# Editing a nanobody against an I42 family protease inhibitor

Target, a protease inhibitor I42 family protein from Gammaproteobacteria: MSSRQMPFWVLQACLVTVAACAAKKPLPPAPEPMVVSADRSGADLALVPGQELVIRLPGNPTTGYRWSSFGPTEAVLIATRPAAYERDAGTSRRVGAGGFEIWRFVATRAGTAELRFEYRRPWETGVAPIQVVRYTVSVR

Starting nanobody: EVQLQASGGGLVQAGGSLRLSCAASRSISSFFEMGWYRQAPGKQRELVASIFSNGITLYPDSVKGRFAISRDNAENTVYLQMNSLKPEDTAVYYCNTQTFSGRNFWGQGTQVTVSS

Folding the sequences together gives this model.
């Protein structure tokens, strides 16, 4: 009078279905991000599709000056910008210098793009920027 | 296109407080930065507060400790709490946003007048 004749195979089948989930397939490694700063203005940057480009631009937003981006074409790079102002920590014990605007892009396909950044106060139309930074980006 | 509408200005005695509001026509979670600026007659426009998408806030020394910027994503509104107001705070106050694509949008001004 044993209704407990549930075969051990039923439990094994459940475990097999869980273990057979494709969730264990490893993703290919992401390309290492390329990080550049304003001192590399004029550089030719070589990326591969899927690679992130991180640009660190020095600035002090309390002055009202901001960086503006011109370019890239959407066919080669897509702009992605997380929270973008970071204080210049760890390079000086003295507080109050400024920080960096962080601009992020991802390479989407082969091609060439130009990036231009202008440092200006955004309410001052018709006024020349006080600083310009440029990069040429080649994606292969 | 983003439309910003600033409100909450008025006349207040020195030492008083006001709260400005800036309502946006779309979700403020799509903005990189929102800020408050002011311009007194004959003076250049100046920043008084910024808040970035990561929650960092910045203030010039002239208002630090007296003004506080905050946001309410559910109401699509950014606020400026102004305390310990001085006659020198008299100005038209403008709100501004920069989107993640780098475009800037400005609201209409709201007048703040601080009497001695």
């Amino acid at each position: 009078m044993s209704s407990r004749q549930m075969p051990f195979w039923v439990l094994q089948a459940c475990l097999v279905t869980v273990a057979a989930c494709a969730a264990k397939k490893p993703l290919p490694p992401a390309p290492e991000p390329m990080v550049v700063s304003a001192d590399r203005s004029g550089a030719d940057l070589a990326l591969v599709p899927g690679q992130e480009l991180v640009i660190r631009l020095p600035g002090n937003p309390t002055t009202g000056y901001r960086w503006s981006s011109f370019g890239p074409t959407e066919a080669v790079l897509i702009a992605t910008r997380p929270a973008a102002y970071e204080r210049d920590a760890g390079t000086s014990r003295r507080v109050g210098a400024g920080g960096f605007e962080i601009w992020r892009f991802v390479a989407t396909r082969a091609g060439t793009a130009e990036l231009r950044f202008e440092y200006r106060r955004p309410w001052e139309t018709g006024v020349a920027p006080i600083q310009v930074v440029r990069y040429t980006v080649s994606v292969r | 296109e983003v439309q910003l509408q600033a409100s909450g200005g008025g006349l207040v005695q020195a030492g008083g407080s006001l709260r400005l509001s800036c309502a946006a026509s779309r979700s403020i979670s799509s903005f990189f930065e929102m800020g408050w600026y002011r311009q007194a007659p004959g003076k250049q426009r100046e920043l008084v507060a910024s808040i970035f998408s990561n929650g960092i806030t910045l203030y010039p020394d002239s208002v630090k400790g007296r003004f506080a910027i905050s946001r309410d994503n559910a109401e699509n509104t950014v606020y400026l709490q102004m305390n310990s107001l001085k006659p020198e705070d008299t100005a038209v106050y403008y709100c501004n946003t920069q989107t993640f694509s780098g475009r800037n949008f400005w609201g209409q001004g709201t007048q703040v007048t601080v009497s001695s």

The nanobody's CDR1 meets target R66 and A84, CDR2 covers target P61, T62 and Y85, and CDR3 reaches target R81 and P122. Its framework rests against target T62 and W123. Numbering is sequential along each chain, and residues belong to the nanobody unless marked as the target's.

All structures and binding outcomes here are computed, not measured. Each round edits the incumbent, the best design so far.

## Round 1

F52L+F100Y changes two phenylalanines: F52 lies against target P61 and Y85, and F100 against target R81. The pair is predicted to be harmful and is dropped. No reliable pose emerges, so contacts cannot explain why.

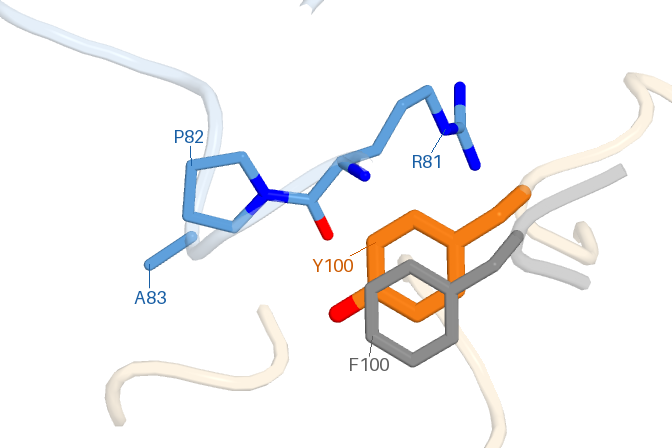
F100Y overlaid on the earlier pose, with the old side chain gray, the new orange, and target R81, P82 and A83 blue. Only one of the repeated predictions is pictured each time, with dashes for its possible hydrogen bonds; the text counts only contacts that most of the models share.

## Round 2

E33R+G102K replaces E33, which forms a salt bridge with target R66, and G102, which has no steady contact. The prediction is harmful, so the starting design stays. The pose is uncertain, but added positive charge near target arginines may cause repulsion.

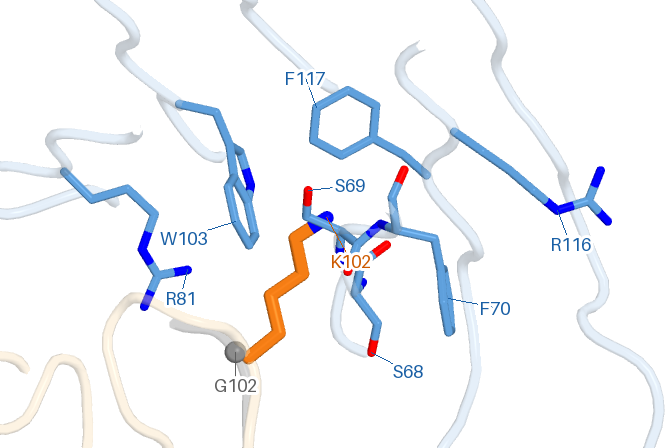
G102K overlaid on the earlier pose, near target S68, S69 and W103.

## Round 3

In I56F+F100V, the outgoing isoleucine grazes target Y85 and the phenylalanine touches target R81. The edits are predicted to be harmless but bring no gain, and are not kept. F56 reaches target R87 while V100 retains target R81, suggesting that position 100 needs no ring.

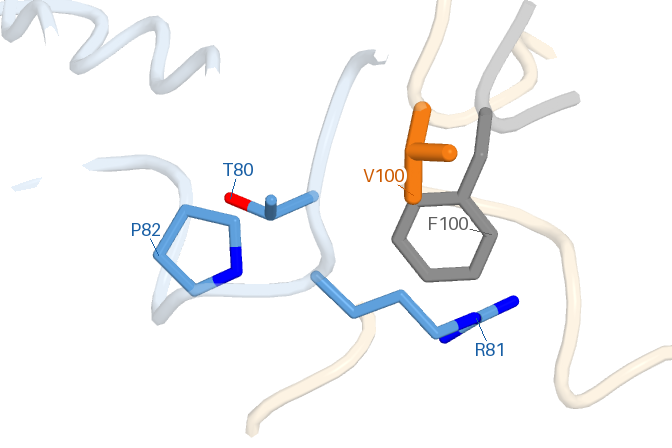
F100V beside target T80, R81 and P82.

## Round 4

F100L+S101Y alters F100, on target R81, and S101, which lacks a steady partner. Predicted to be helpful, the pair enters the incumbent. L100 touches target A79, R81 and A83. Y101 meets target P72, E74, I78 and A79, hydrogen bonding to that alanine's backbone. Covering this largely nonpolar patch probably helps, though neither edit is tested alone.

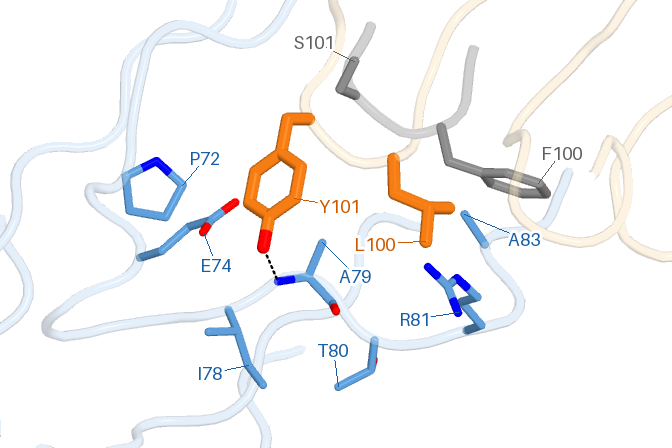
F100L+S101Y among target P72, I78, A79 and R81.

## Round 5

F32V+Q98H edits F32, now against target A83, A84, E101 and W103, and Q98, which touches target W103 and hydrogen bonds to the target W67 backbone. The change is predicted to be harmful and is discarded. H98 preserves both contacts, but V32 reaches only target P82 and A83, and Y101 loses target I78. Thinner packing may be responsible.

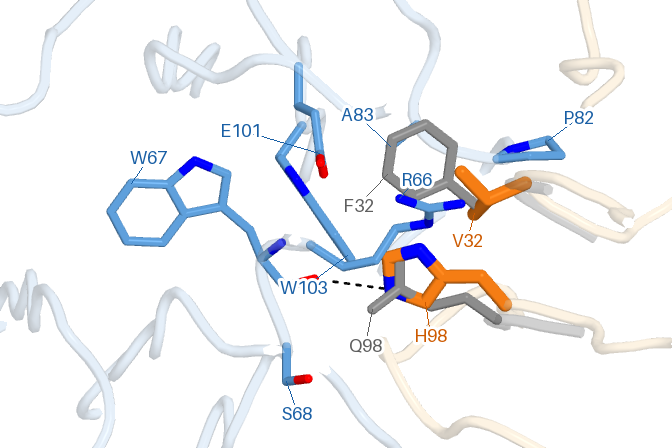
F32V+Q98H with target W67, P82, A83 and W103.

## Round 6

F32Y+F52L adds a hydroxyl to that same F32 and removes the ring lying on target P61 and Y85. The incumbent stays, as the pair is predicted to be very harmful. There is no dependable pose; leucine may fit poorly where a flat ring sat.

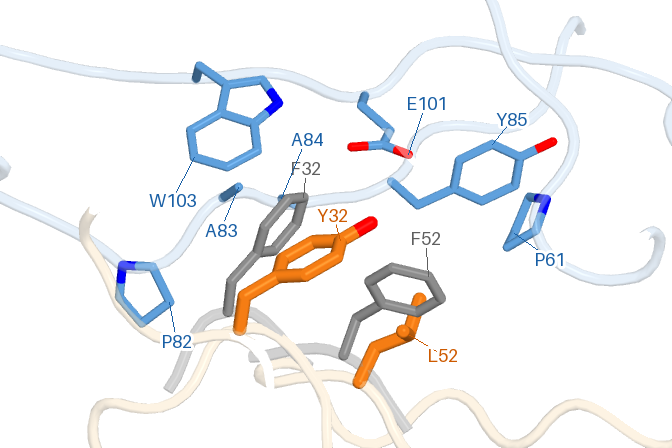
F32Y+F52L with target P61, A84, Y85 and W103.

## Round 7

S53D+N54R replaces two residues that hydrogen bond to the target backbone, S53 at target A83 and N54 at target Y85. N54 also touches target A84. This is predicted to be very harmful and is rejected. D53 only brushes the target and R54 has no steady contact, suggesting that this strand suits small, neutral polar partners.

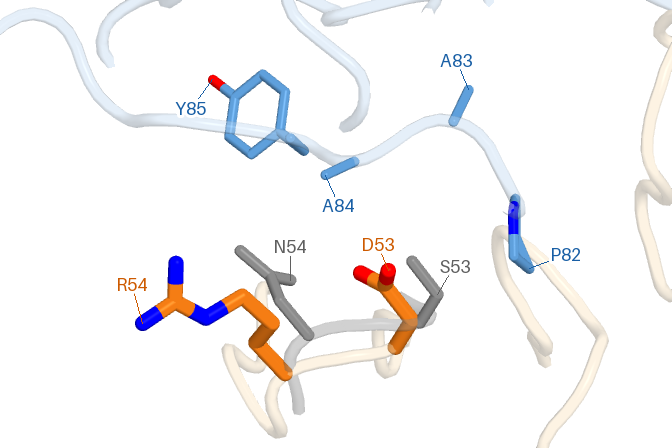
S53D+N54R along target P82, A83, A84 and Y85.

## Round 8

F52N+L58F changes two residues that share target P61 and Y85. A very harmful prediction leaves the incumbent in place. No trustworthy pose results, but a ring at 58 apparently cannot make up for one removed at 52.

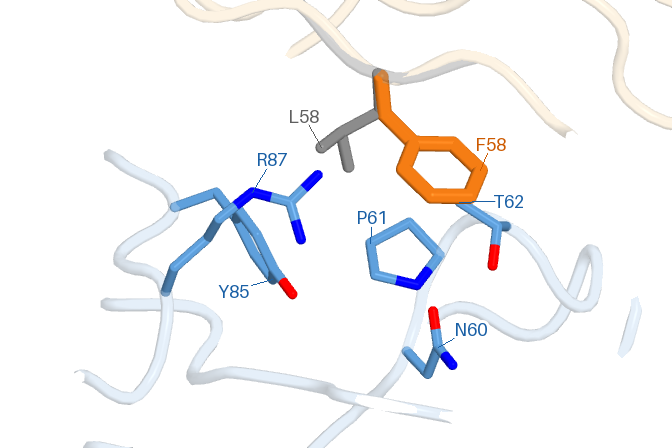
L58F overlaid on the earlier pose, near target P61, T62 and Y85.

## Round 9

F31V+E33M replaces F31, which has no steady contact, and E33, the salt bridge partner of target R66. The pair is predicted to be very helpful and is carried forward. V31 remains unengaged, while M33 lies against target R66 without the bridge. F52 gains target A84, L47 gains target P61, and S53 hydrogen bonds to the target P82 backbone, although F32 loses contacts.

Methionine may suit the arginine's hydrocarbon stem while avoiding the cost of burying a carboxylate. An indirect contribution from F31V remains possible.

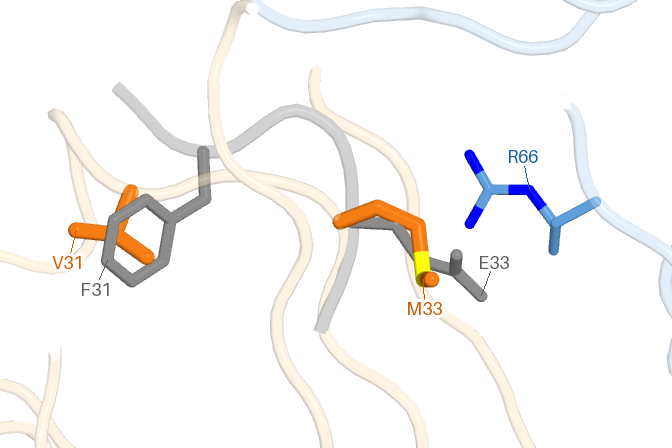
F31V+E33M with target R66.

## Round 10

F52I+Y101S removes two rings. F52 now contacts target P61, R66, A84, Y85 and E101, while Y101 contacts target P72, A79 and F105 and keeps its backbone hydrogen bond. Predicted to be very harmful, the edits are dropped. The pose is unresolved, plausibly because two separate patches lose their packing.

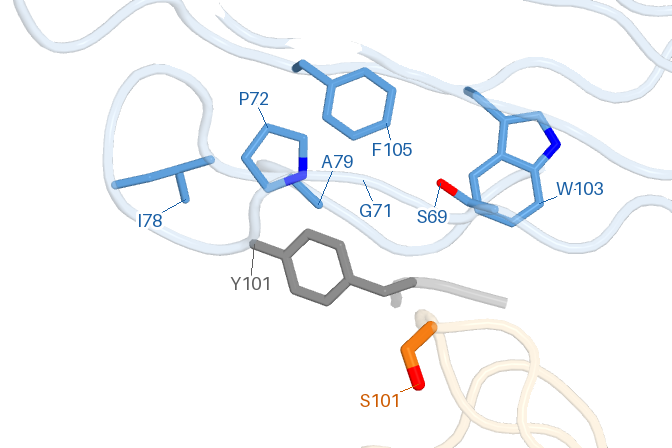
Y101S near target P72, A79 and F105.

## Round 11

F52L+L100S edits the same F52 along with L100, which rests on target A79, R81 and P82. The prediction is very harmful, and neither edit is kept. With no reliable pose, lost nonpolar surface is only a possible cause.

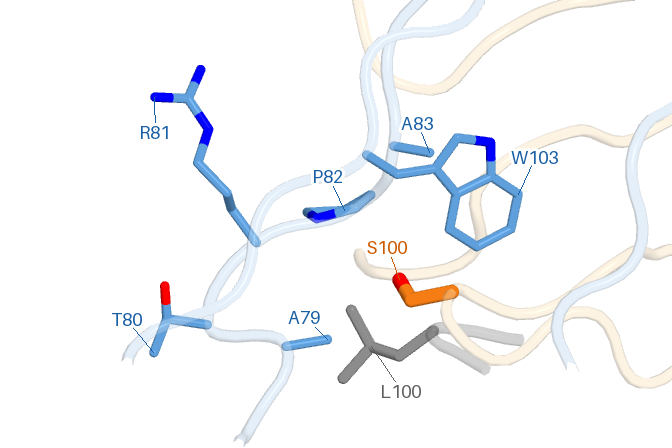
L100S near target A79, R81 and P82.

## Round 12

Q98L+Y101N changes Q98, which hydrogen bonds to target R66 and the target W67 backbone, and Y101, on target P72, A79 and F105. The pair is predicted to be very harmful, so the incumbent stands. L98 touches target R66 and W103 but cannot form those bonds, and N101 merely grazes target S69. Either loss could matter.

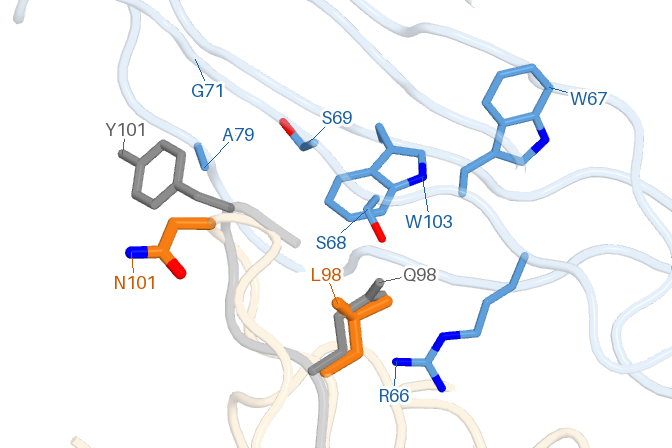
Q98L+Y101N with target R66, W67, S69 and A79.

## Round 13

F32Y+L100M alters F32, now on target P82, and L100, on target A79, R81 and P82. It is predicted to be harmful and is set aside. Y32 spreads across target A83 to Y85, E101 and W103, and M100 adds target T80. However, L47, F52 and S53 lose their round 9 gains, so the new packing may come at CDR2's expense.

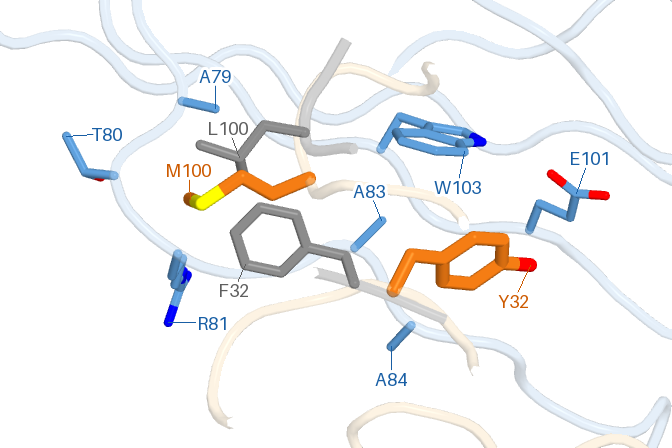
F32Y+L100M with target T80, A83, A84 and W103.

## Round 14

L58Y+G102M enlarges L58, on target P61 and Y85, and G102, which skims target S68, S69 and W103. The predicted effect is very harmful, and the incumbent is retained. Crowding is conceivable, but no dependable pose supports it.

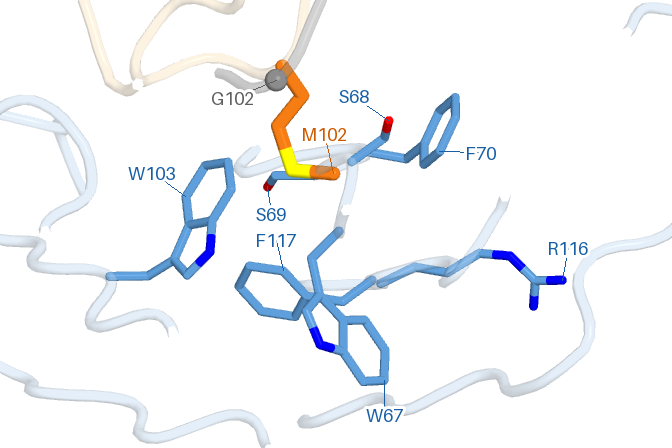
G102M overlaid on the earlier pose, near target S68, S69 and W103.

## Round 15

F52A+I56M replaces the ring spanning target P61, R66, A84, Y85 and E101, plus I56, on target Y85. The variant, predicted to be very harmful, is discarded. A52 scarcely reaches target Y85, M56 meets target R87, and S53 loses its bond to target P82. The missing ring is the likelier cause, since position 56 tolerates an edit in round 3.

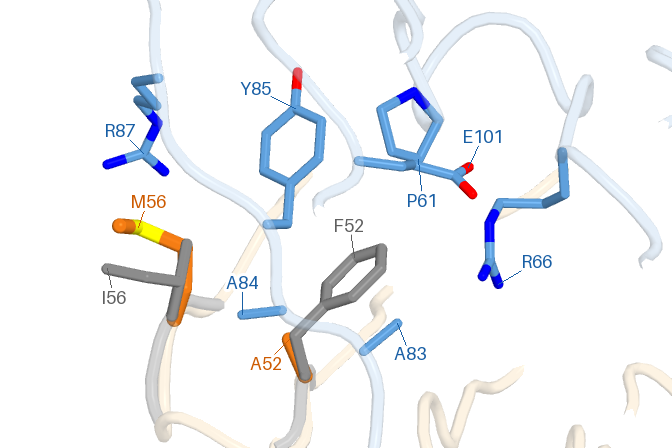
F52A+I56M with target P61, R66, Y85 and R87.

## Round 16

F52L+Y101S replaces that same F52 and the tyrosine on target P72, A79 and F105. The pair is predicted to be very harmful and is not adopted. No reliable pose forms, as in round 10, perhaps again because both rings are gone.

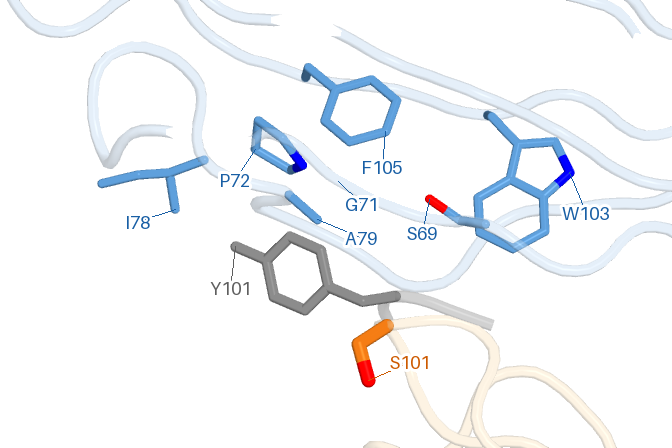
Y101S beside target P72, I78, A79 and F105.

## What the target wants

The best design carries F31V+E33M+F100L+S101Y, from rounds 4 and 9. Together these edits are predicted to be very helpful relative to the start, and the interface is modelled with confidence.

Final nanobody: EVQLQASGGGLVQAGGSLRLSCAASRSISSVFMMGWYRQAPGKQRELVASIFSNGITLYPDSVKGRFAISRDNAENTVYLQMNSLKPEDTAVYYCNTQTLYGRNFWGQGTQVTVSS

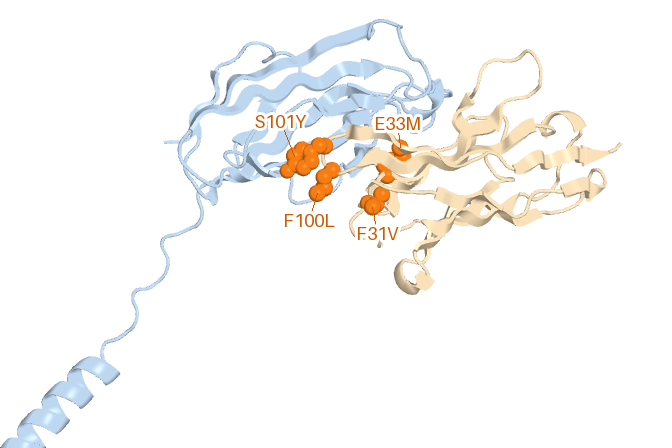
The final complex, with the target pale blue, the nanobody pale orange and the changed side chains as orange spheres.

The predictions favor two aromatic anchors: phenylalanine at 52 against target P61 and Y85, and tyrosine at 101 against target P72, A79 and F105. They favor nonpolar support from methionine at 33, on target R66, and leucines at 58 and 100. Neutral polar S53, N54 and Q98 supply hydrogen bonds to the target backbone, while the unedited framework residues Y37, R45 and W106 surround target W123.

The predictions disfavor variants that shrink either anchor, put charges at 53 and 54, enlarge G102 or L58, or exchange F32 for valine or tyrosine. Because every edit comes paired with another, these preferences for single positions remain inferences.